Minibinder design against a type II RES/Xre antitoxin

The site on this target, the antitoxin of a type II RES/Xre toxin-antitoxin system from Hyphomicrobiales, posed a problem of mixed chemistry. Its largely helical surface combined acidic and basic side chains with amides and leucines. A binder covering it would have to displace water from both polar and oily groups without leaving charges stranded. All structures and binding outcomes here were computed, and none was measured.

Target sequence: MKSDIKLPVAPEQEYAGFAEQSAQPLDAVERLDGILQDALQHALNGAPVEMKPAQFKVLQQFYSVAELNDLIIPKRTLARRTAGKKNLTVDESDKALRVARITVEAERVFGNPEKSGRWLRRPTTALAGRAPIELLKTETGAKAVEELLAQIDHGIFA

Starting binder, 78 residues: MSEKERYKKAIMELLEGFNKLRKEYRRLRKALAEAEKSGNWRANRRKRERILRRMREVRRGMRNIEELIAELAKKIAQ

Predicted starting complex, target first:
Amino acid sequence: MKSDIKLPVAPEQEYAGFAEQSAQPLDAVERLDGILQDALQHALNGAPVEMKPAQFKVLQQFYSVAELNDLIIPKRTLARRTAGKKNLTVDESDKALRVARITVEAERVFGNPEKSGRWLRRPTTALAGRAPIELLKTETGAKAVEELLAQIDHGIFA
Amino acid sequence: MSEKERYKKAIMELLEGFNKLRKEYRRLRKALAEAEKSGNWRANRRKRERILRRMREVRRGMRNIEELIAELAKKIAQ
């Protein structure tokens, strides 16, 4: 009897983990837009904005867990929020919403999540040799990225 | 109606307009991808240029709406 060669099988769970980070980009961008609009409505009503773990998970379709841990919420803290089904704090949610806003704006400017994702990670002289994603840790840095996106949008089709 | 309620109502109307522009933008992205698959490069270039110009107009409109919403939201917070 001959044994068959085992084909390498990408675990559906591991690819599903990447799919959570790389699911249909248009749907994920629409989810981020909805999250941003919901946060605005809560703020307009005077309610604290505390992002649910399921809402935060949408960002994993655009960023690795390591990138999100660096930008928004430490690894252990995120694990606690997820396991306990607890919302992010107001400060963590502000950081997540900042990243979400830049993500949506970059996708609009480049028209393609792959192009916007590459741009976010590409060092550029306009940002003193830093990649845009590195600047998203602070509100001041995020504003610089927003301004650069506006300049690119005008220059791309001028 | 109070001034703050007037601002909130204006923001909701702006969000409706924003969502219409976002839907148009997605349709334009699909049209761009389809135009890039066509074989006639000269006709495709002109078609692509028209689509890209409209996409720029839509992006600018969306950005203008977001800026106005941000201004109104600041007035509500004051």

The starting binder had no reliably predicted placement on the target. At each step a script made one or more swaps in the running best, and the variant was compared with it.

Step 1. R63->P came out behind in the prediction. Neither the start nor the variant docked convincingly, so no contact could explain the difference. Proline lacks a backbone NH and may have distorted the binder's second helix, where this position sat. The start remained the running best.

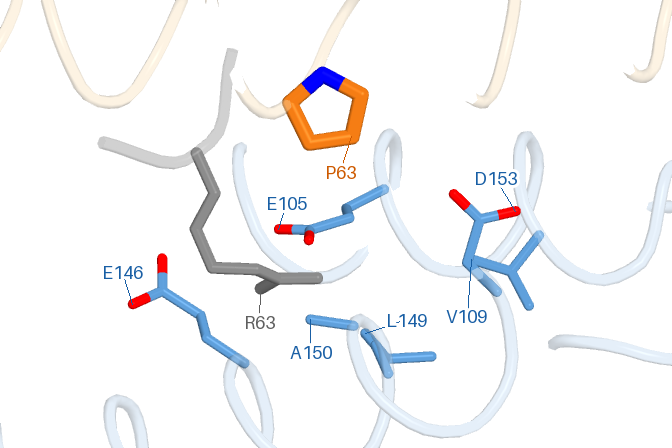
R63->P near target E105, A150 and D153, with the old side chain gray, the new one orange and target residues blue. These views use one predicted model apiece and draw its polar contacts as dashes; the text counts only contacts that most of the models share.

Step 2. A73->L was predicted to bind more tightly and became the running best. The binder now had a credible placement, with the new leucine, late in the second helix, resting against target L40. The longer side chain probably covered hydrophobic surface that alanine was too short to reach.

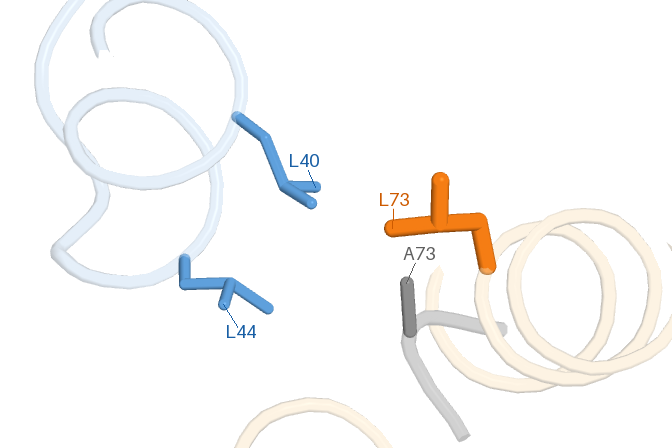
A73->L with target L40 and L44.

Step 3. Y25->D/E66->D gave weaker predicted binding and was dropped. Y25, in the binder's first helix, had hydrogen bonded to the backbone of target R108, whereas aspartate made no consistent contact. In the second helix, D66 kept the salt bridge to target R108 and was no longer close to the like charge of target E105. The binder shifted, its R59 meeting target F157 while its R63 left target A150. Losing the tyrosine's bond was a plausible cause, though the swaps were not separated.

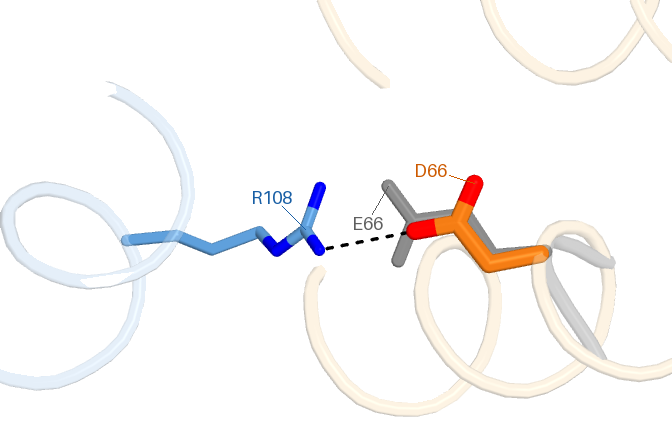
E66->D with target R108, the old binder laid onto the new pose.

Step 4. F18->Y was favored by the calculation and carried forward. The phenylalanine, in the first helix, had only grazed target D33 and R108. Tyrosine lay against target Q37 and hydrogen bonded to target R108. The pose adjusted, bringing binder Y25 against target R108 and binder R59 against target V109. The added hydroxyl apparently gave the ring a way to engage these polar surroundings.

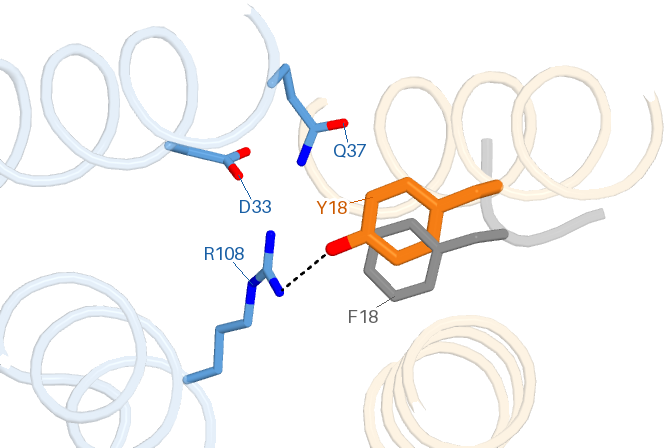
F18->Y with target D33, Q37 and R108.

Step 5. K37->Y/R63->M was predicted to be very harmful and was discarded. The variant no longer docked reliably. Binder K37, in the first helix, had made no lasting contact, but binder R63 had formed salt bridges with target E105 and D153 and leaned on target A150. Methionine offered length without charge, making that swap the likelier cause, although the tyrosine could not be cleared.

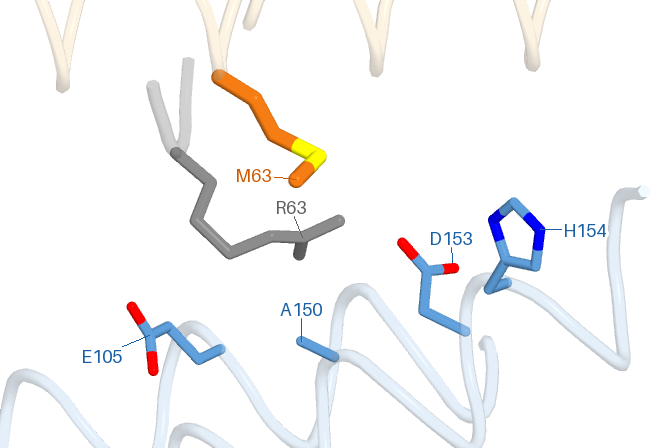
R63->M with target E105, A150, D153 and H154.

Step 6. M62->W/L73->P fell far behind in the prediction and was not kept. In the binder's second helix, M62 had lain against target R108, and L73 had by then only brushed target L40 and L44. The variant had no dependable placement. Tryptophan might have crowded the interface, proline might have broken the helix, or both.

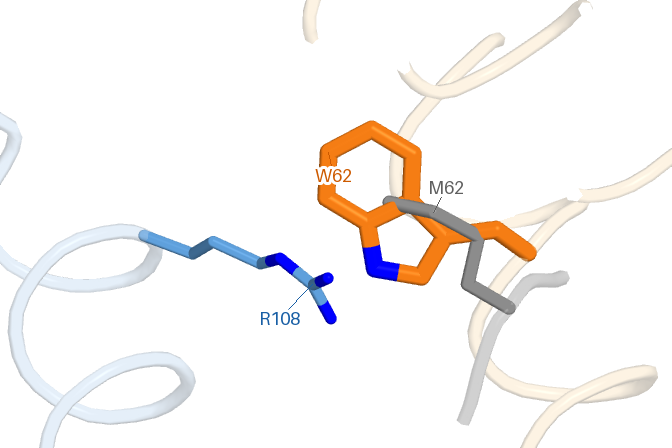
M62->W with target R108.

Step 7. M62->Q made predicted binding much weaker, leaving the running best unchanged. This swap alone exchanged the methionine's contact with target R108 for an uncertain docking. Glutamine is similar in length but polar, which suggested that the position needed a flexible, nonpolar side chain against the arginine's hydrocarbon stem.

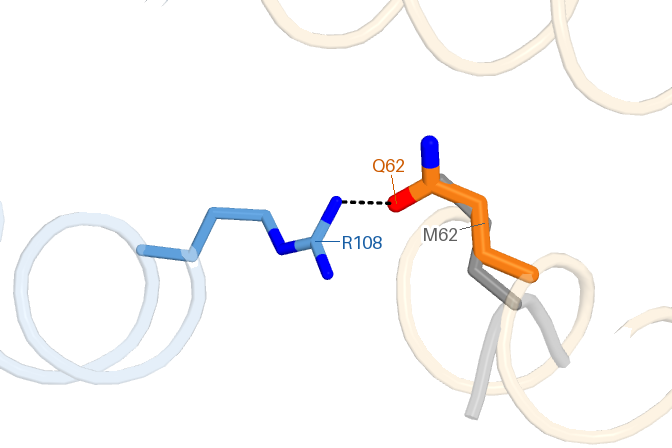
M62->Q with target R108.

Step 8. R22->K/N40->D came out ahead in the prediction, and both swaps were kept. R22, in the binder's first helix, had formed a salt bridge with target D33 but also sat near the positive charge of target R108. Lysine retained the bridge and settled against D33 without that close approach. Binder position 40, in the loop, stayed off the target as either residue. Reduced repulsion was a reasonable explanation, but neither swap was tried alone.

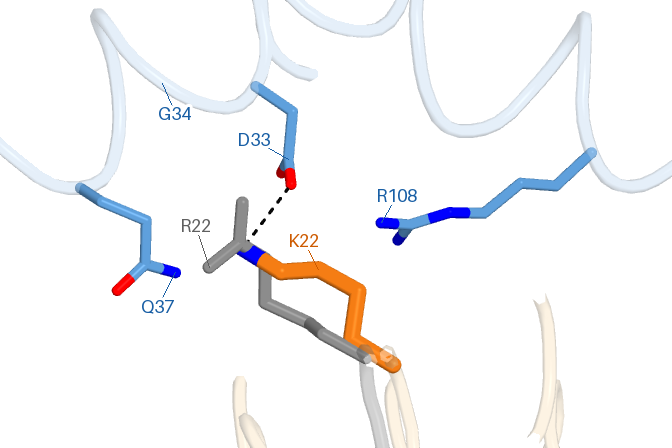
R22->K with target D33, Q37 and R108.

Step 9. M12->Q was predicted to be harmless, with no clear gain, and was not adopted. The methionine, early in the first helix, had skimmed target L44, and glutamine skimmed target Q41 and L44. Such light contact probably left little to lose at this stage.

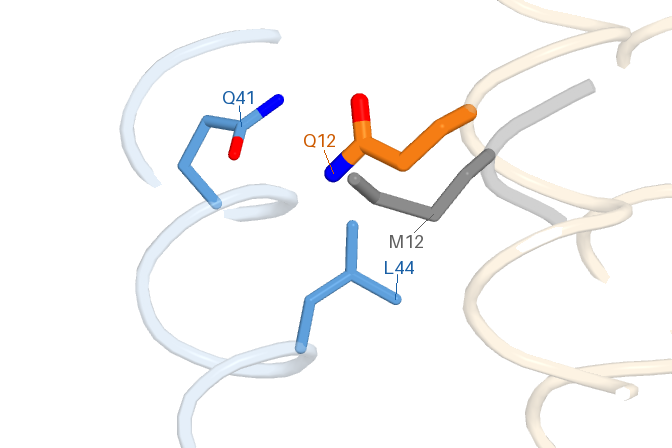
M12->Q with target Q41 and L44.

Step 10. Y18->I/R59->F was strongly disfavored by the calculation and set aside. Binder Y18 had hydrogen bonded to target R108. R59, in the binder's second helix, had bonded to the backbone of that same arginine, formed a salt bridge with target D153, and nestled against target R108, V109 and D153. Neither replacement side chain could make such polar bonds, and the binder lost its defined placement. Either swap could have been responsible.

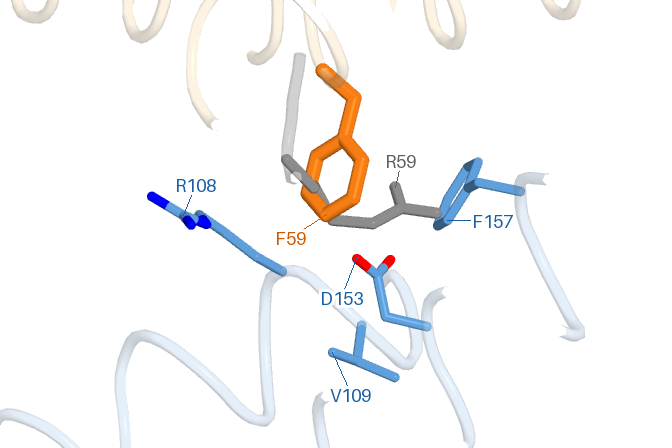
R59->F with target R108, V109, D153 and F157.

Step 11. N19->T/R59->L was predicted to bind far more weakly and was dropped. N19, in the binder's first helix, had made only glancing contact with target Q37, so suspicion fell mainly on position 59. Leucine could supply nonpolar surface but neither the arginine's salt bridge nor its hydrogen bond. No trustworthy complex emerged.

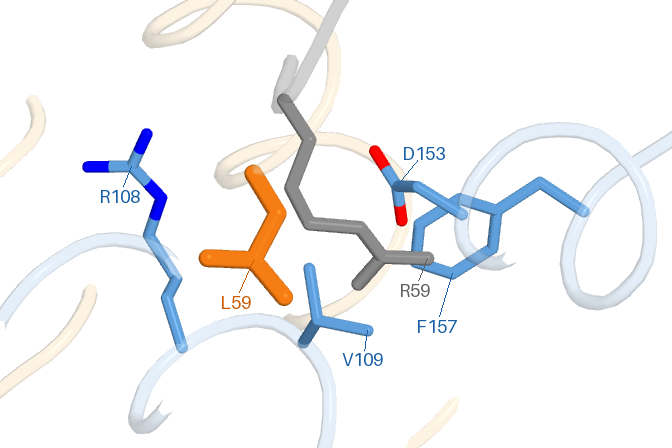
R59->L with target R108, V109, D153 and F157.

Step 12. R26->K/R59->M came out far behind in the prediction, so the running best stood. R26, in the binder's first helix, had paired with target E30, and lysine at least preserved its charge. Methionine at 59 resembled arginine's flexible stem without its charged tip. The docking again became unreliable, pointing to that tip, though a cost from the lysine remained possible.

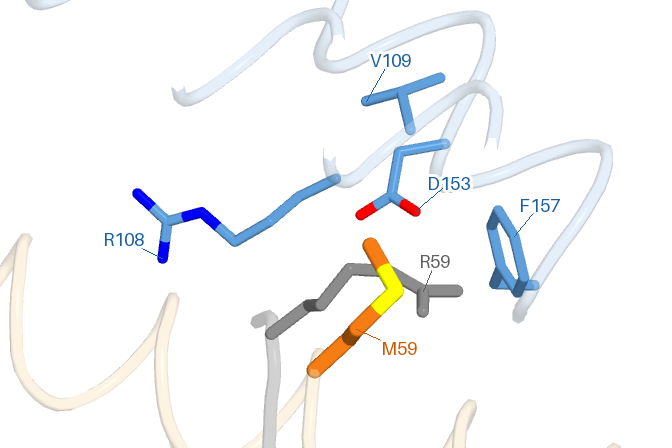
R59->M with target R108, V109, D153 and F157.

Step 13. R29->Y/R59->Y gave much weaker predicted binding and was discarded. R29, in the binder's first helix, had formed a salt bridge with target E107 and a hydrogen bond to the backbone of target G111, in a loop. The variant thus lost arginines that each joined an acid to a backbone contact, and it found no settled position. Tyrosine can donate a hydrogen bond but cannot balance an acid's charge, which may have mattered at either place.

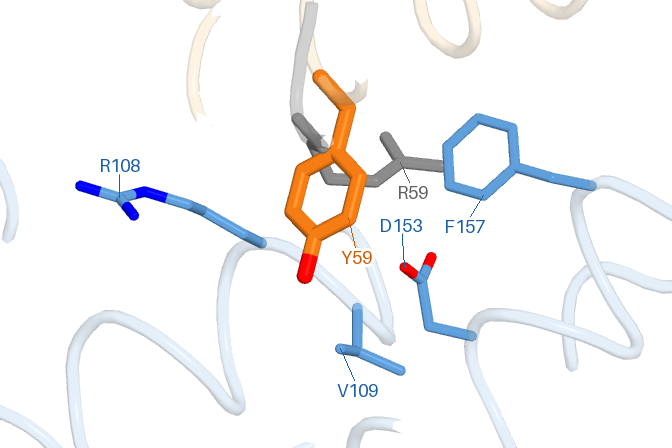
R59->Y with target R108, V109, D153 and F157.

Step 14. Y25->F was disfavored by the calculation and not kept. The tyrosine had rested on target R108 and hydrogen bonded to its backbone. With only the hydroxyl removed, the binder adopted a different pose, with the ring against target F157. As in step 3, the hydroxyl's bond seemed to help hold the binder in register.

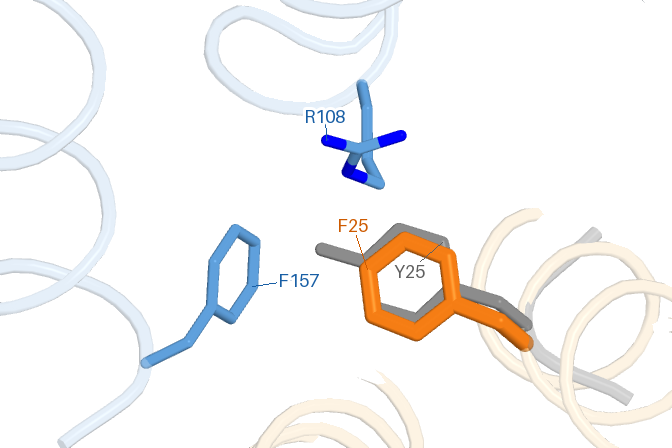
Y25->F with target R108 and F157, the old binder laid onto the new pose.

Step 15. R60->E/I76->L was predicted to bind more weakly and was dropped. Both swaps lay in the second helix. Binder position 60 sat against target H154 before and after, L76 gained a faint contact with target L44, and the pose moved somewhat. These contacts did not explain the outcome, though reversing a charge near the target's acids may have contributed.

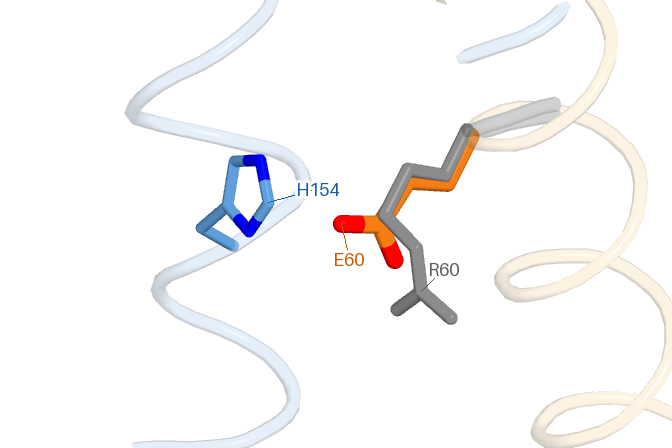
R60->E with target H154.

Step 16. R63->E was predicted to be severely harmful and was discarded. In the running best, binder R63 had formed a salt bridge with target E105, bonded to the backbone of target E146, and lain against target E146 and A150. The variant could not be placed with any certainty. Glutamate presumably turned attraction to this acidic patch into repulsion, and this time no other swap shared the blame.

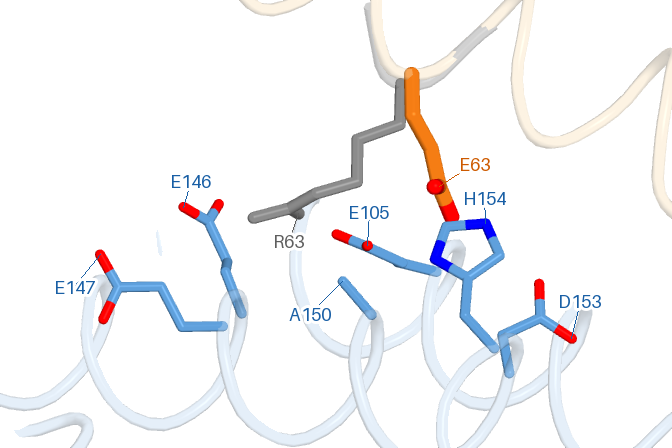
R63->E with target E105, E146, A150 and D153, the variant laid onto the earlier design's pose.

Step 17. L52->R left predicted binding about the same and was not adopted. Neither side chain at this position in the binder's second helix held any contact with the target. Positive charge added away from the interface appeared to offer little.

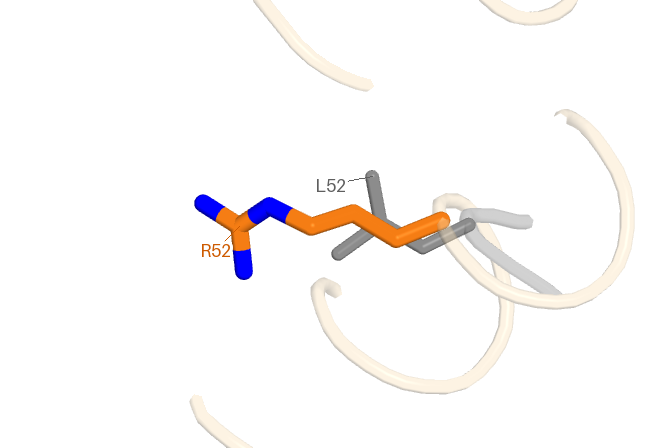
L52->R, with no target residue close enough to be drawn.

Step 18. M12->S/R63->H was heavily disfavored by the calculation and set aside. Binder M12 had only brushed target L44, while binder R63 had engaged target E105, E146 and A150. The variant lacked a convincing placement. Histidine is shorter than arginine and mostly neutral, and position 12 had tolerated glutamine, so R63->H was the more probable cause.

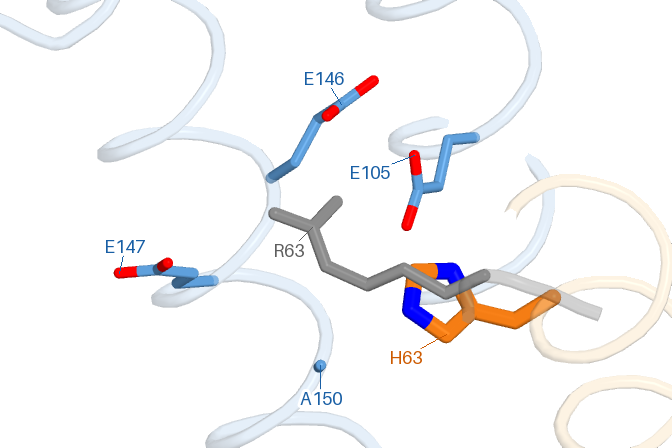
R63->H with target E105, E146, E147 and A150.

Step 19. E66->L/E67->K gave much stronger predicted binding and became the running best. Binder E66 gave up its salt bridge with target R108, and neither new side chain in the second helix made a persistent contact, nor had binder E67. The gains appeared on the first helix, where binder I11 closed onto target L40 and binder M12 onto target Q41 and L44. Removing acids near an acid-rich surface may have let the binder seat better, but the local contacts did not explain the gain, and neither swap was isolated.

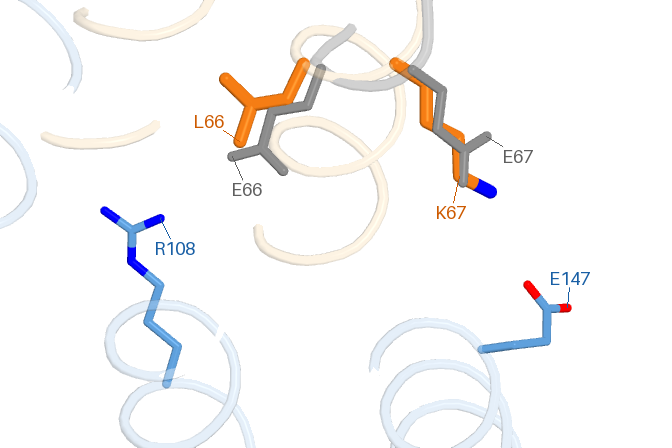
E66->L/E67->K with target R108 and E147.

The overall best design carried F18->Y/R22->K/N40->D/E66->L/E67->K/A73->L. It was predicted to bind far more tightly than the start, with a confidently modelled interface.

Final binder: MSEKERYKKAIMELLEGYNKLKKEYRRLRKALAEAEKSGDWRANRRKRERILRRMREVRRGMRNILKLIAELLKKIAQ

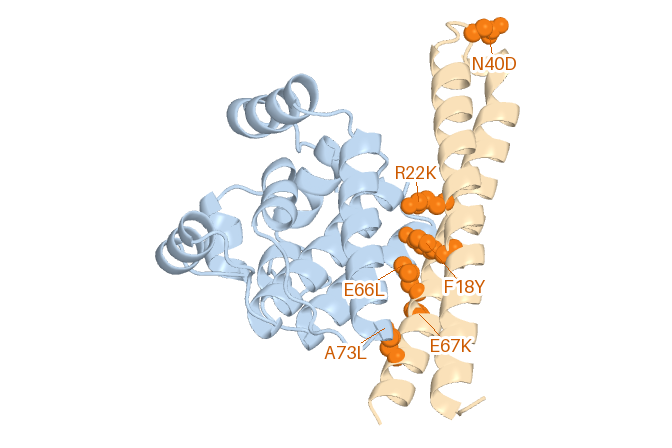
The final complex, with the target pale blue, the binder pale orange and the side chains that differ from the start as orange spheres.

The predictions favored a binder that surrounded target R108 with complementary side chains: tyrosines at 18 and 25 for their hydrogen bonds, and methionine at 62 for nonpolar contact. They also favored positive charges facing the target's acids. Binder R63 met target E105 and D153, and binder R59 met target D153 and the R108 backbone. Every replacement of R59 was disfavored, although each came with another swap. On the first helix, binder K22, R26 and R29 paired with target D33, E30 and E107, respectively.

At the hydrophobic end, the calculation favored leucine at binder position 73, which joined binder I11, L15 and I69 around target L40. Binder K8, I11 and M12 covered target L44, and binder N19 hydrogen bonded to target Q37.

The changes to avoid, by these predictions, were losing the arginine at binder position 59 or 63, removing the hydroxyl at 25, making 62 polar, and putting proline in the second helix. Keeping every salt bridge was not required, since leucine and lysine at binder positions 66 and 67 were together favored over the original glutamates.